The binder, a nanobody, covers a largely helical surface of a bacterial DUF2384 domain-containing protein, where charged and polar side chains mingle with hydrophobic ones and short loops.

Target sequence: MQAAEKAILMVGNKLGLNLSEVAAALNVHPRTVYRYKNHESVPSPDVRDRLGKLREISQLLTEVFVDQEAQLDWLYGSVPMLLGQRPIDKIRKGELDEVISILAGIHSGAFA

Starting nanobody: EVQLVESGGGLVQAGGSLRLSCVASGITEDSYAMAWYRQPPGNERDWVATIVNEGTNYADSVKGRFTVSRDNAKNTLYLQMNSLEPEDTATYYCWDRYRRIWGQGTLVTVSS

A model of the two together, with the target as the first chain:
């Protein structure tokens, strides 16, 4: 319960997402995120999995990029590996695996 | 259509203070990644401060003197500038990172 609230606030602040955008990324209604934040319900296993993916994205950003401005430039910029789409737009749609895959590739040196 | 309008610039003596405002017209709730930049006369734009949701970060040259904040109810981003120095003379720009739009700028002149 406290862990979910802390995780939601952390990813929202890191990625620039308000509560409704976090809800979209988690594939839940905004009221449900409000309930998690207020300790009125507990995230399902599926929601915890997606929250874990958002935390992984946040961590990979810090490992790949030298500072926050570089992280934000990548998140909000067009990325060729996403066919010119922006990582932040993928995140807002809940399409998290593709973003993780690209970041993990950059981190390991596998992508050009 | 979203437009950003800066205000609050002017002529101020060294050691003085100014508060800049950036009002967003037509902005939605998803404009949480914003920044202040400045362009000294004859130079390129330099990053000043970033706000991502509620998290803030500052260029070393302004840390402790400048504070970025926002009032979501008014769709307004602020830059409080204290202990101004002649080197702070620049046109200050508000930047919406998500939409990649700039304001028109507001001139700050700090006289010695």
């Amino acid at each position: 319960m406290q862990a979910a609230e802390k995780a939601i606030l952390m990813v929202g602040n890191k990625l620039g997402l308000n509560l409704s955008e976090v809800a979209a990324a988690l594939n839940v209604h905004p009221r449900t995120v409000y309930r998690y934040k207020n300790h009125e319900s507990v995230p399902s296993p599926d929601v915890r999995d997606r929250l874990g993916k958002l935390r992984e994205i946040s961590q990979l950003l810090t490992e790949v990029f030298v500072d926050q401005e570089a992280q934000l430039d990548w998140l909000y910029g067009s990325v060729p590996m996403l066919l010119g789409q922006r990582p932040i737009d993928k995140i807002r749609k809940g399409e998290l695996d593709e973003v993780i895959s690209i970041l993990a590739g950059i981190h390991s040196g596998a992508f050009a | 259509e979203v437009q950003l309008v800066e205000s609050g610039g002017g002529l101020v003596q060294a050691g003085g203070s100014l508060r800049l405002s950036c009002v967003a017209s037509g902005i939605t709730e998803d404009s949480y990644a914003m920044a202040w930049y400045r362009q000294p006369p004859g130079n390129e734009r330099d990053w000043v401060a970033t706000i991502v949701n509620e998290g803030t970060n500052y260029a070393d040259s302004v840390k402790g003197r400048f504070t970025v904040s926002r009032d979501n109810a008014k769709n307004t981003l602020y830059l409080q500038m204290n202990s101004l120095e002649p080197e702070d003379t620049a046109t200050y720009y508000c930047w919406d990172r998500y939409r990649r739009i700039w304001g028109q700028g507001t001139l700050v002149t700090v006289s010695s």

Every structure here, like every gain, loss or tie, is a computational estimate rather than a measurement. Numbering runs sequentially along each chain, not by an antibody scheme. All mutations are in the binder, and the starting design is the first lead.

## Candidate 1

What happens when N53D in CDR2 is paired with Y98F in CDR3?

Result: Predicted affinity falls, and no reliable pose emerges. N53 normally hydrogen-bonds to target N13, and Y98 to target D89. Losing either the amide or the hydroxyl could be responsible.

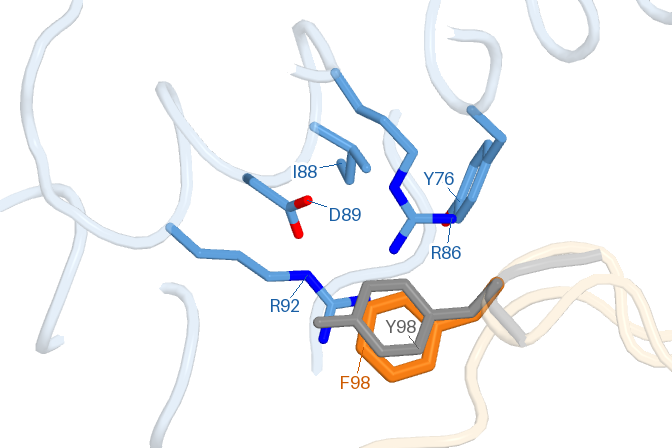
Y98F overlaid on the earlier pose near target Y76, R86 and D89, with the old side chain gray, the new one orange and target residues blue. These views use one predicted model apiece and draw its polar contacts as dashes; only those that persist from model to model count as bonds in the text.

## Candidate 2

How does N53F fare?

Result: It scores below the current lead. Its placement is uncertain, but phenylalanine cannot supply the side-chain hydrogen bond to target N13.

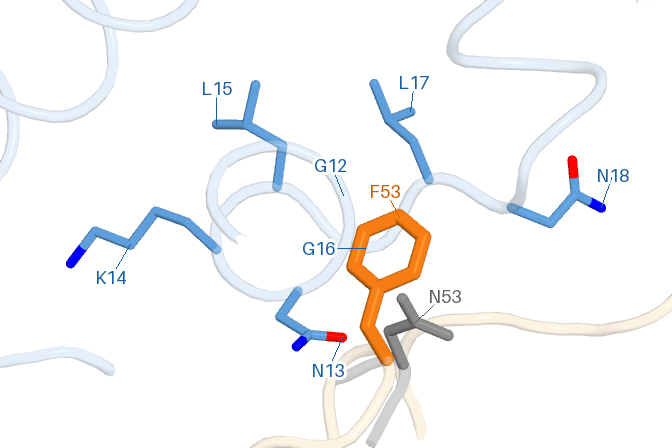
N53F overlaid on the earlier pose near target G12 and N13.

## Candidate 3

What does A33M do in CDR1?

Result: Predicted binding is reduced, with no dependable pose. Alanine rests against target Y76, where methionine may be too long.

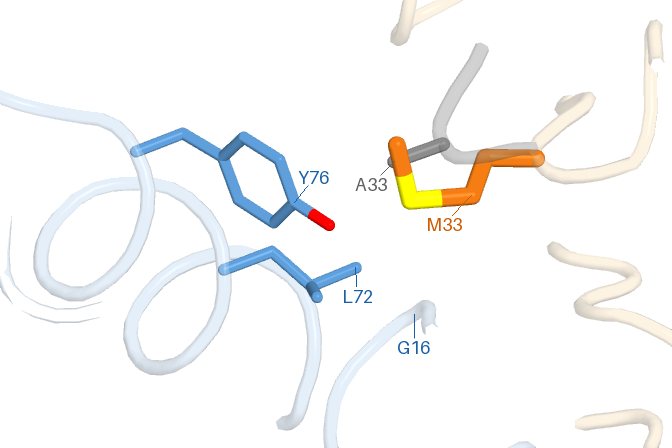
A33M with target G16, L72 and Y76.

## Candidate 4

What follows from R100W in CDR3?

Result: It is predicted to weaken binding, and the pose is unresolved. Arginine only grazes target Y76, G77 and R86, so its contacts offer little explanation.

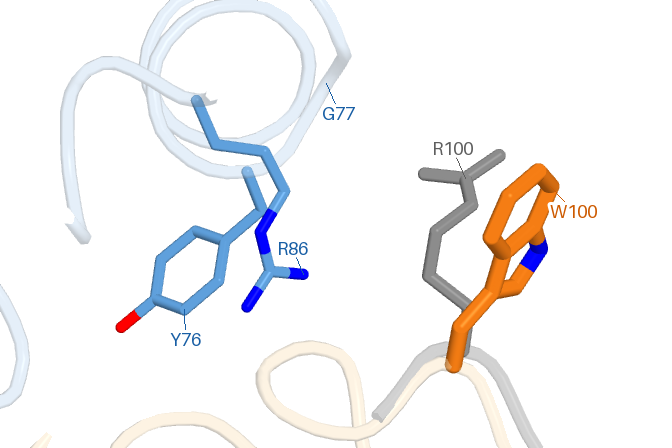
R100W overlaid on the earlier pose near target Y76, G77 and R86.

## Candidate 5

How do Y32I in CDR1 and T50Q in CDR2 perform together?

Result: Predicted affinity rises, making this the current lead. Tyrosine merely brushed target G16, whereas isoleucine settles against G16 and N18. Q50 exchanges threonine's hydrogen bond to target E69 for one to Q68, and touches L72. Binder W47 and R97 also lose their bonds to E69. Better fit may outweigh these losses, but neither mutation can be credited alone.

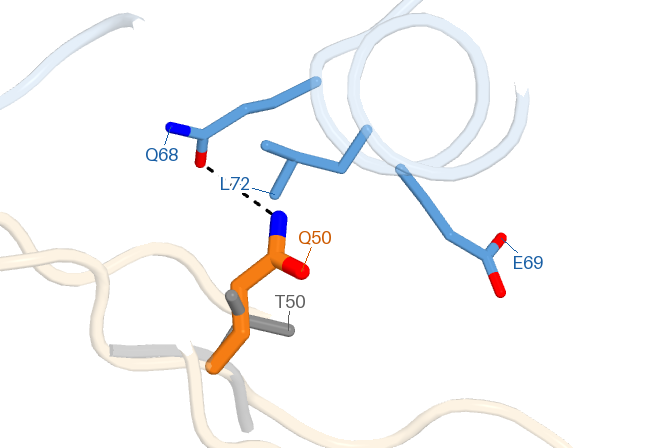
T50Q with target Q68, E69 and L72.

## Candidate 6

What is the effect of V52S in CDR2?

Result: Predicted affinity falls sharply, leaving no trustworthy pose. Valine lies against target L72, a hydrophobic contact that small, polar serine probably cannot replace.

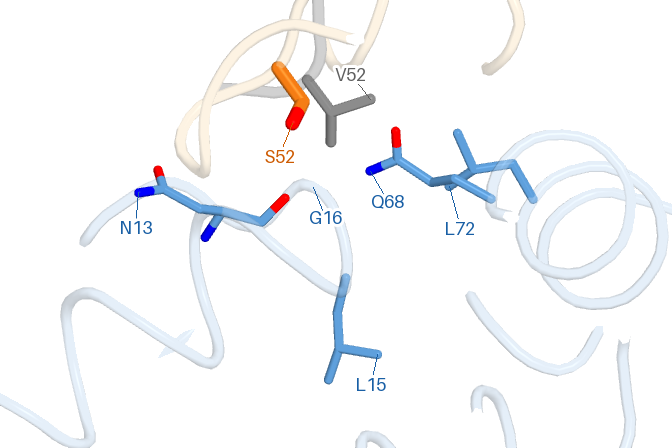
V52S overlaid on the earlier pose near target Q68 and L72.

## Candidate 7

How does N53Y compare?

Result: It is predicted to diminish binding, and its pose is uncertain. Asparagine fits against target G12 and N13, hydrogen-bonding to the latter. Tyrosine can hydrogen-bond too, but its bulk likely suits the spot poorly.

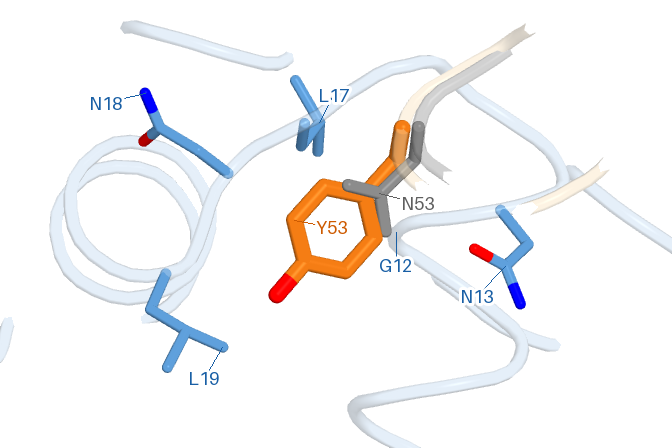
N53Y overlaid on the earlier pose near target G12, N13 and L17.

## Candidate 8

What does R97Y change in CDR3?

Result: Predicted binding is improved, and this becomes the current lead. Tyrosine keeps arginine's contacts with target L72 and Y76 but gives up the salt bridge to D73. A ring may complement these hydrophobic neighbors better than a flexible, charged chain.

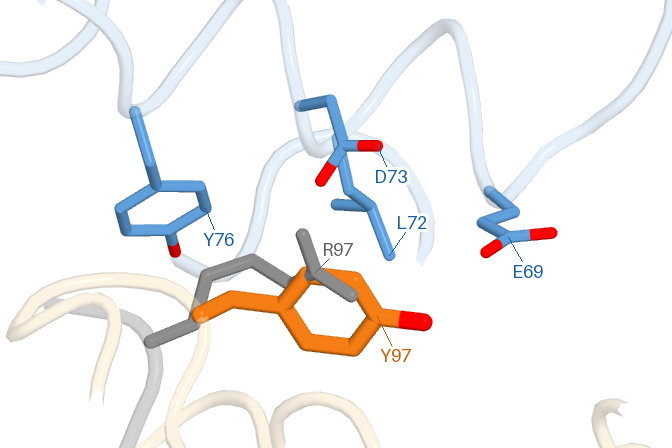
R97Y with target L72, D73 and Y76.

## Candidate 9

What about Y98R?

Result: Predicted binding is essentially unchanged, so the current lead stays. Arginine keeps contact with target Y76 but leaves R86 and I88, forming a salt bridge with E21 and hydrogen bonds to Y76 and the G16 backbone. Binder E29 also pairs with target R92. These gains plausibly offset the lost contacts and arginine's own proximity to positive R92.

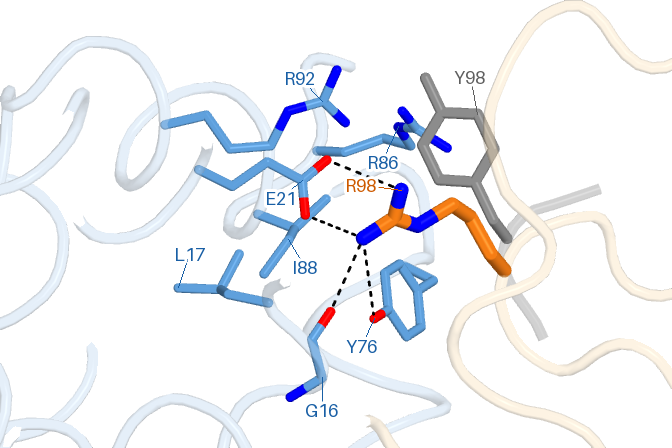
Y98R with target G16, E21, Y76 and R92.

## Candidate 10

Where does Y98K land?

Result: It scores below the current lead. Lysine retains the target Y76 contact and the backbone hydrogen bond to R86, but not tyrosine's fit against R86 and I88. It approaches positive R92 without arginine's bridge to E21, which may explain the difference.

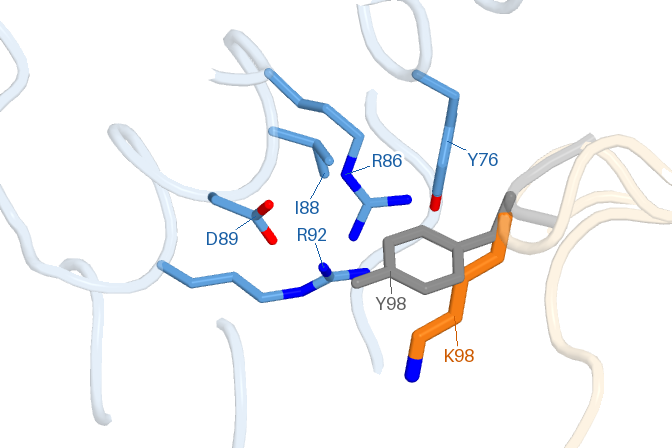
Y98K with target Y76, R86, I88 and R92.

## Candidate 11

What comes of combining N53F and Y97L?

Result: Predicted binding is greatly reduced, with no reliable pose. In the current lead, N53 hydrogen-bonds to target N13 and the L17 backbone, while Y97 lies against L72 and Y76. N53F was already unfavorable alone, so leucine's share is unknown.

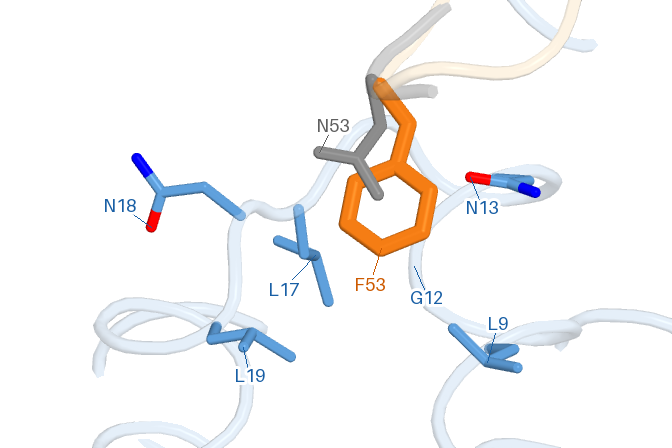
N53F overlaid on the earlier pose near target G12, N13 and L17.

## Candidate 12

How does W95E in CDR3 turn out?

Result: It scores far below the current lead and cannot be placed with confidence. Tryptophan hardly reaches target D73, so lost contact explains little. Glutamate might repel D73 or unsettle the binder's loop.

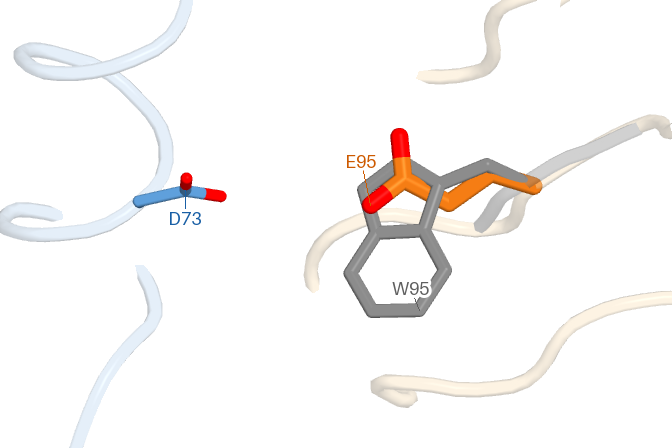
W95E overlaid on the earlier pose near target D73.

## Candidate 13

What does R100Y bring?

Result: Predicted affinity drops steeply, and the pose is unresolved. In the current lead, R100 forms a salt bridge with target D73, which neutral tyrosine cannot reproduce.

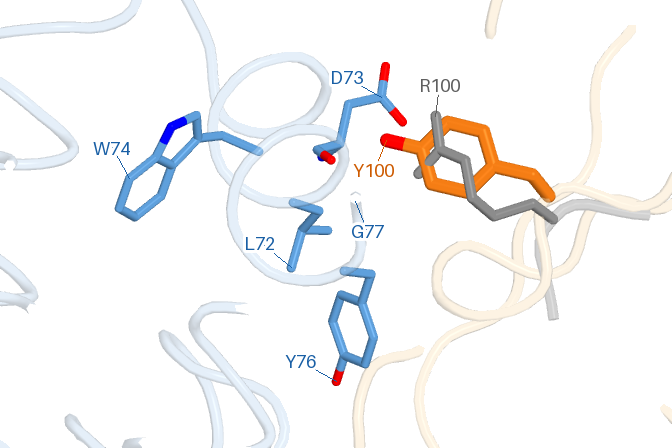
R100Y overlaid on the earlier pose near target D73 and Y76.

## Candidate 14

How does Y98M do?

Result: It is predicted to weaken binding. Methionine preserves the target Y76 contact and the backbone bond to R86, but no longer nestles against R86 and I88. Added contacts from binder I32 and N53 apparently do not compensate.

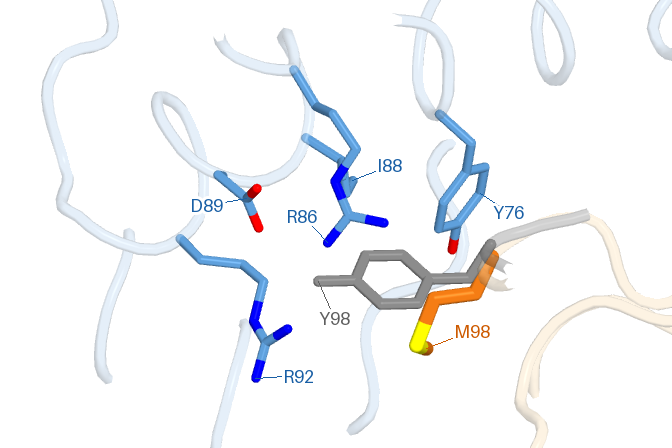
Y98M with target Y76, R86 and I88.

## Candidate 15

What happens with V52L and R100A together?

Result: The pair scores far below the current lead, without a dependable pose. Alanine cannot bridge to target D73, and leucine may fit differently from valine against L72. Their effects cannot be separated.

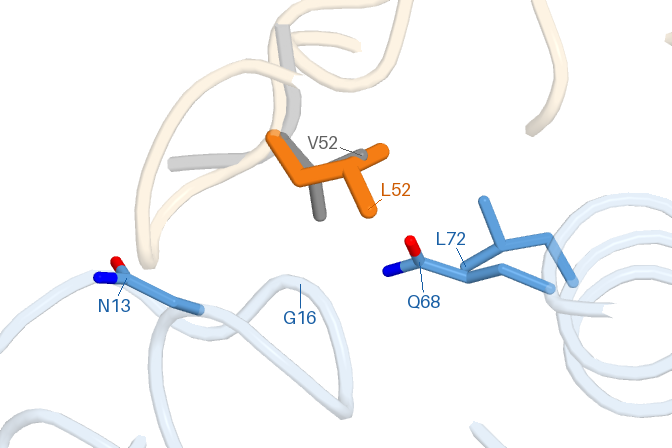
V52L overlaid on the earlier pose near target Q68 and L72.

## Candidate 16

What is the outcome of Y98I?

Result: Predicted binding is much reduced, and placement is uncertain. Short, branched isoleucine probably cannot span target Y76, R86 and I88 as tyrosine does.

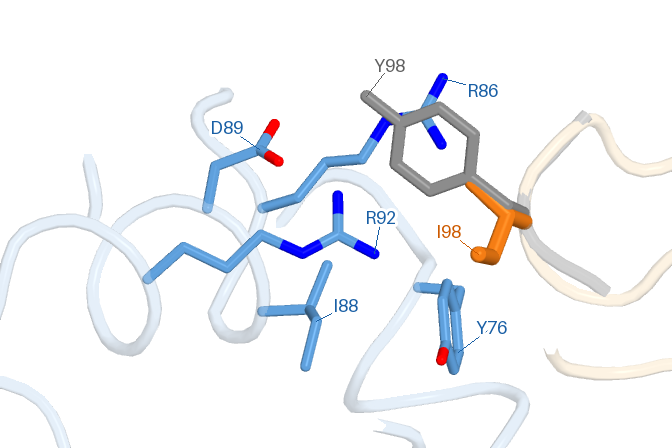
Y98I overlaid on the earlier pose near target Y76, R86 and I88.

## Candidate 17

And Y98H?

Result: Predicted affinity falls. Histidine keeps the target Y76 contact and backbone bond to R86, and adds another hydrogen bond to R86. Its smaller ring loses the close fit against R86 and I88, which seems to matter more.

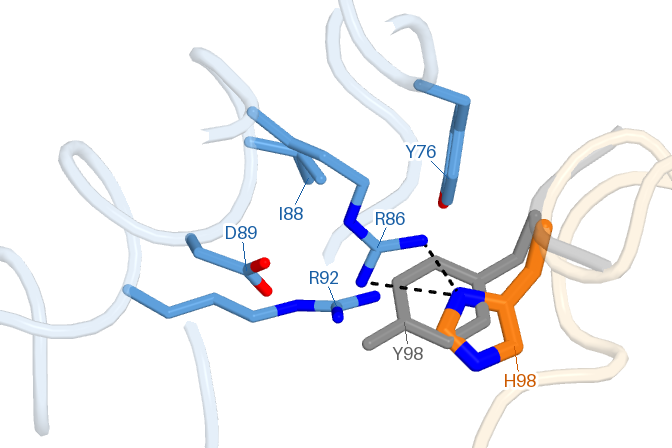
Y98H with target Y76, R86 and I88.

## Candidate 18

What does Q50N do in CDR2?

Result: It is predicted to boost binding greatly and becomes the current lead. Glutamine hydrogen-bonded to target Q68, while asparagine bonds to both Q68 and E69. Binder W47 and Y97 also gain hydrogen bonds to E69, although A33 and V52 lose their contacts with target Y76 and L72. The shorter amide may let this polar network close around E69.

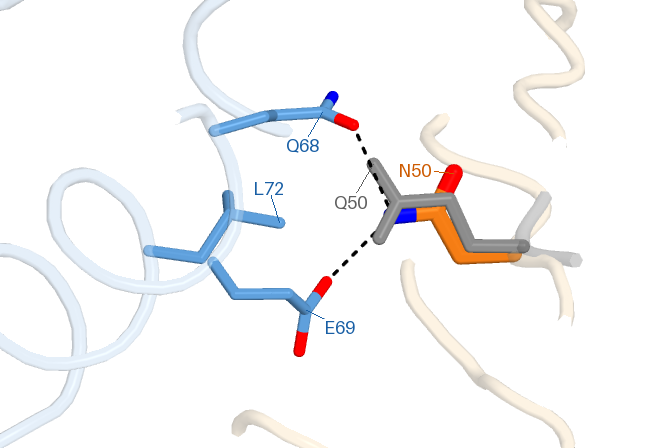
Q50N with target Q68, E69 and L72.

## What this target wants

The best design is candidate 18, which carries Y32I, T50N and R97Y relative to the start. It scores far above the starting nanobody, with a confidently modelled interface.

Final sequence: EVQLVESGGGLVQAGGSLRLSCVASGITEDSIAMAWYRQPPGNERDWVANIVNEGTNYADSVKGRFTVSRDNAKNTLYLQMNSLEPEDTATYYCWDYYRRIWGQGTLVTVSS

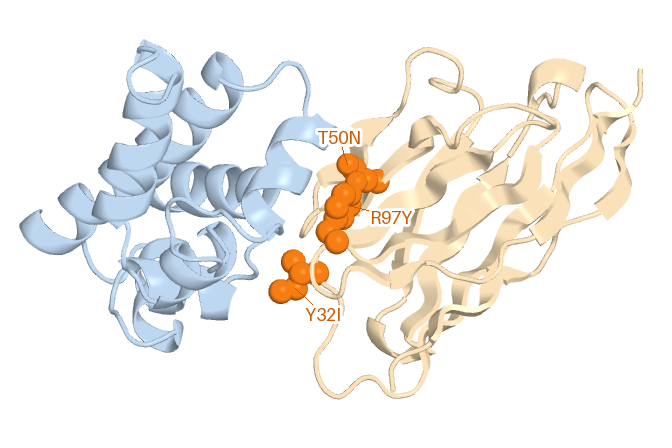
The final complex, with the target pale blue, the binder pale orange and side chains that differ from the start as orange spheres.

The predictions favor hydrogen-bond partners around target Q68 and E69: a short amide at binder position 50, supported by Y37, W47, N57 and Y97. They also favor tyrosines around target Y76, with Y97 covering L72 and Y98 extending to R86, I88, D89 and R92. At position 98, only arginine keeps pace, through different contacts.

Elsewhere, the preferred binder has a compact amide at 53 for target N13 and L17, and arginine at 100 for D73. I32 fits the target's G16–N18 loop, though it was never tested alone.

The predictions argue against large rings at 53 or 100, methionine at 33, serine at 52, glutamate at 95, and lysine, methionine, histidine or isoleucine at 98.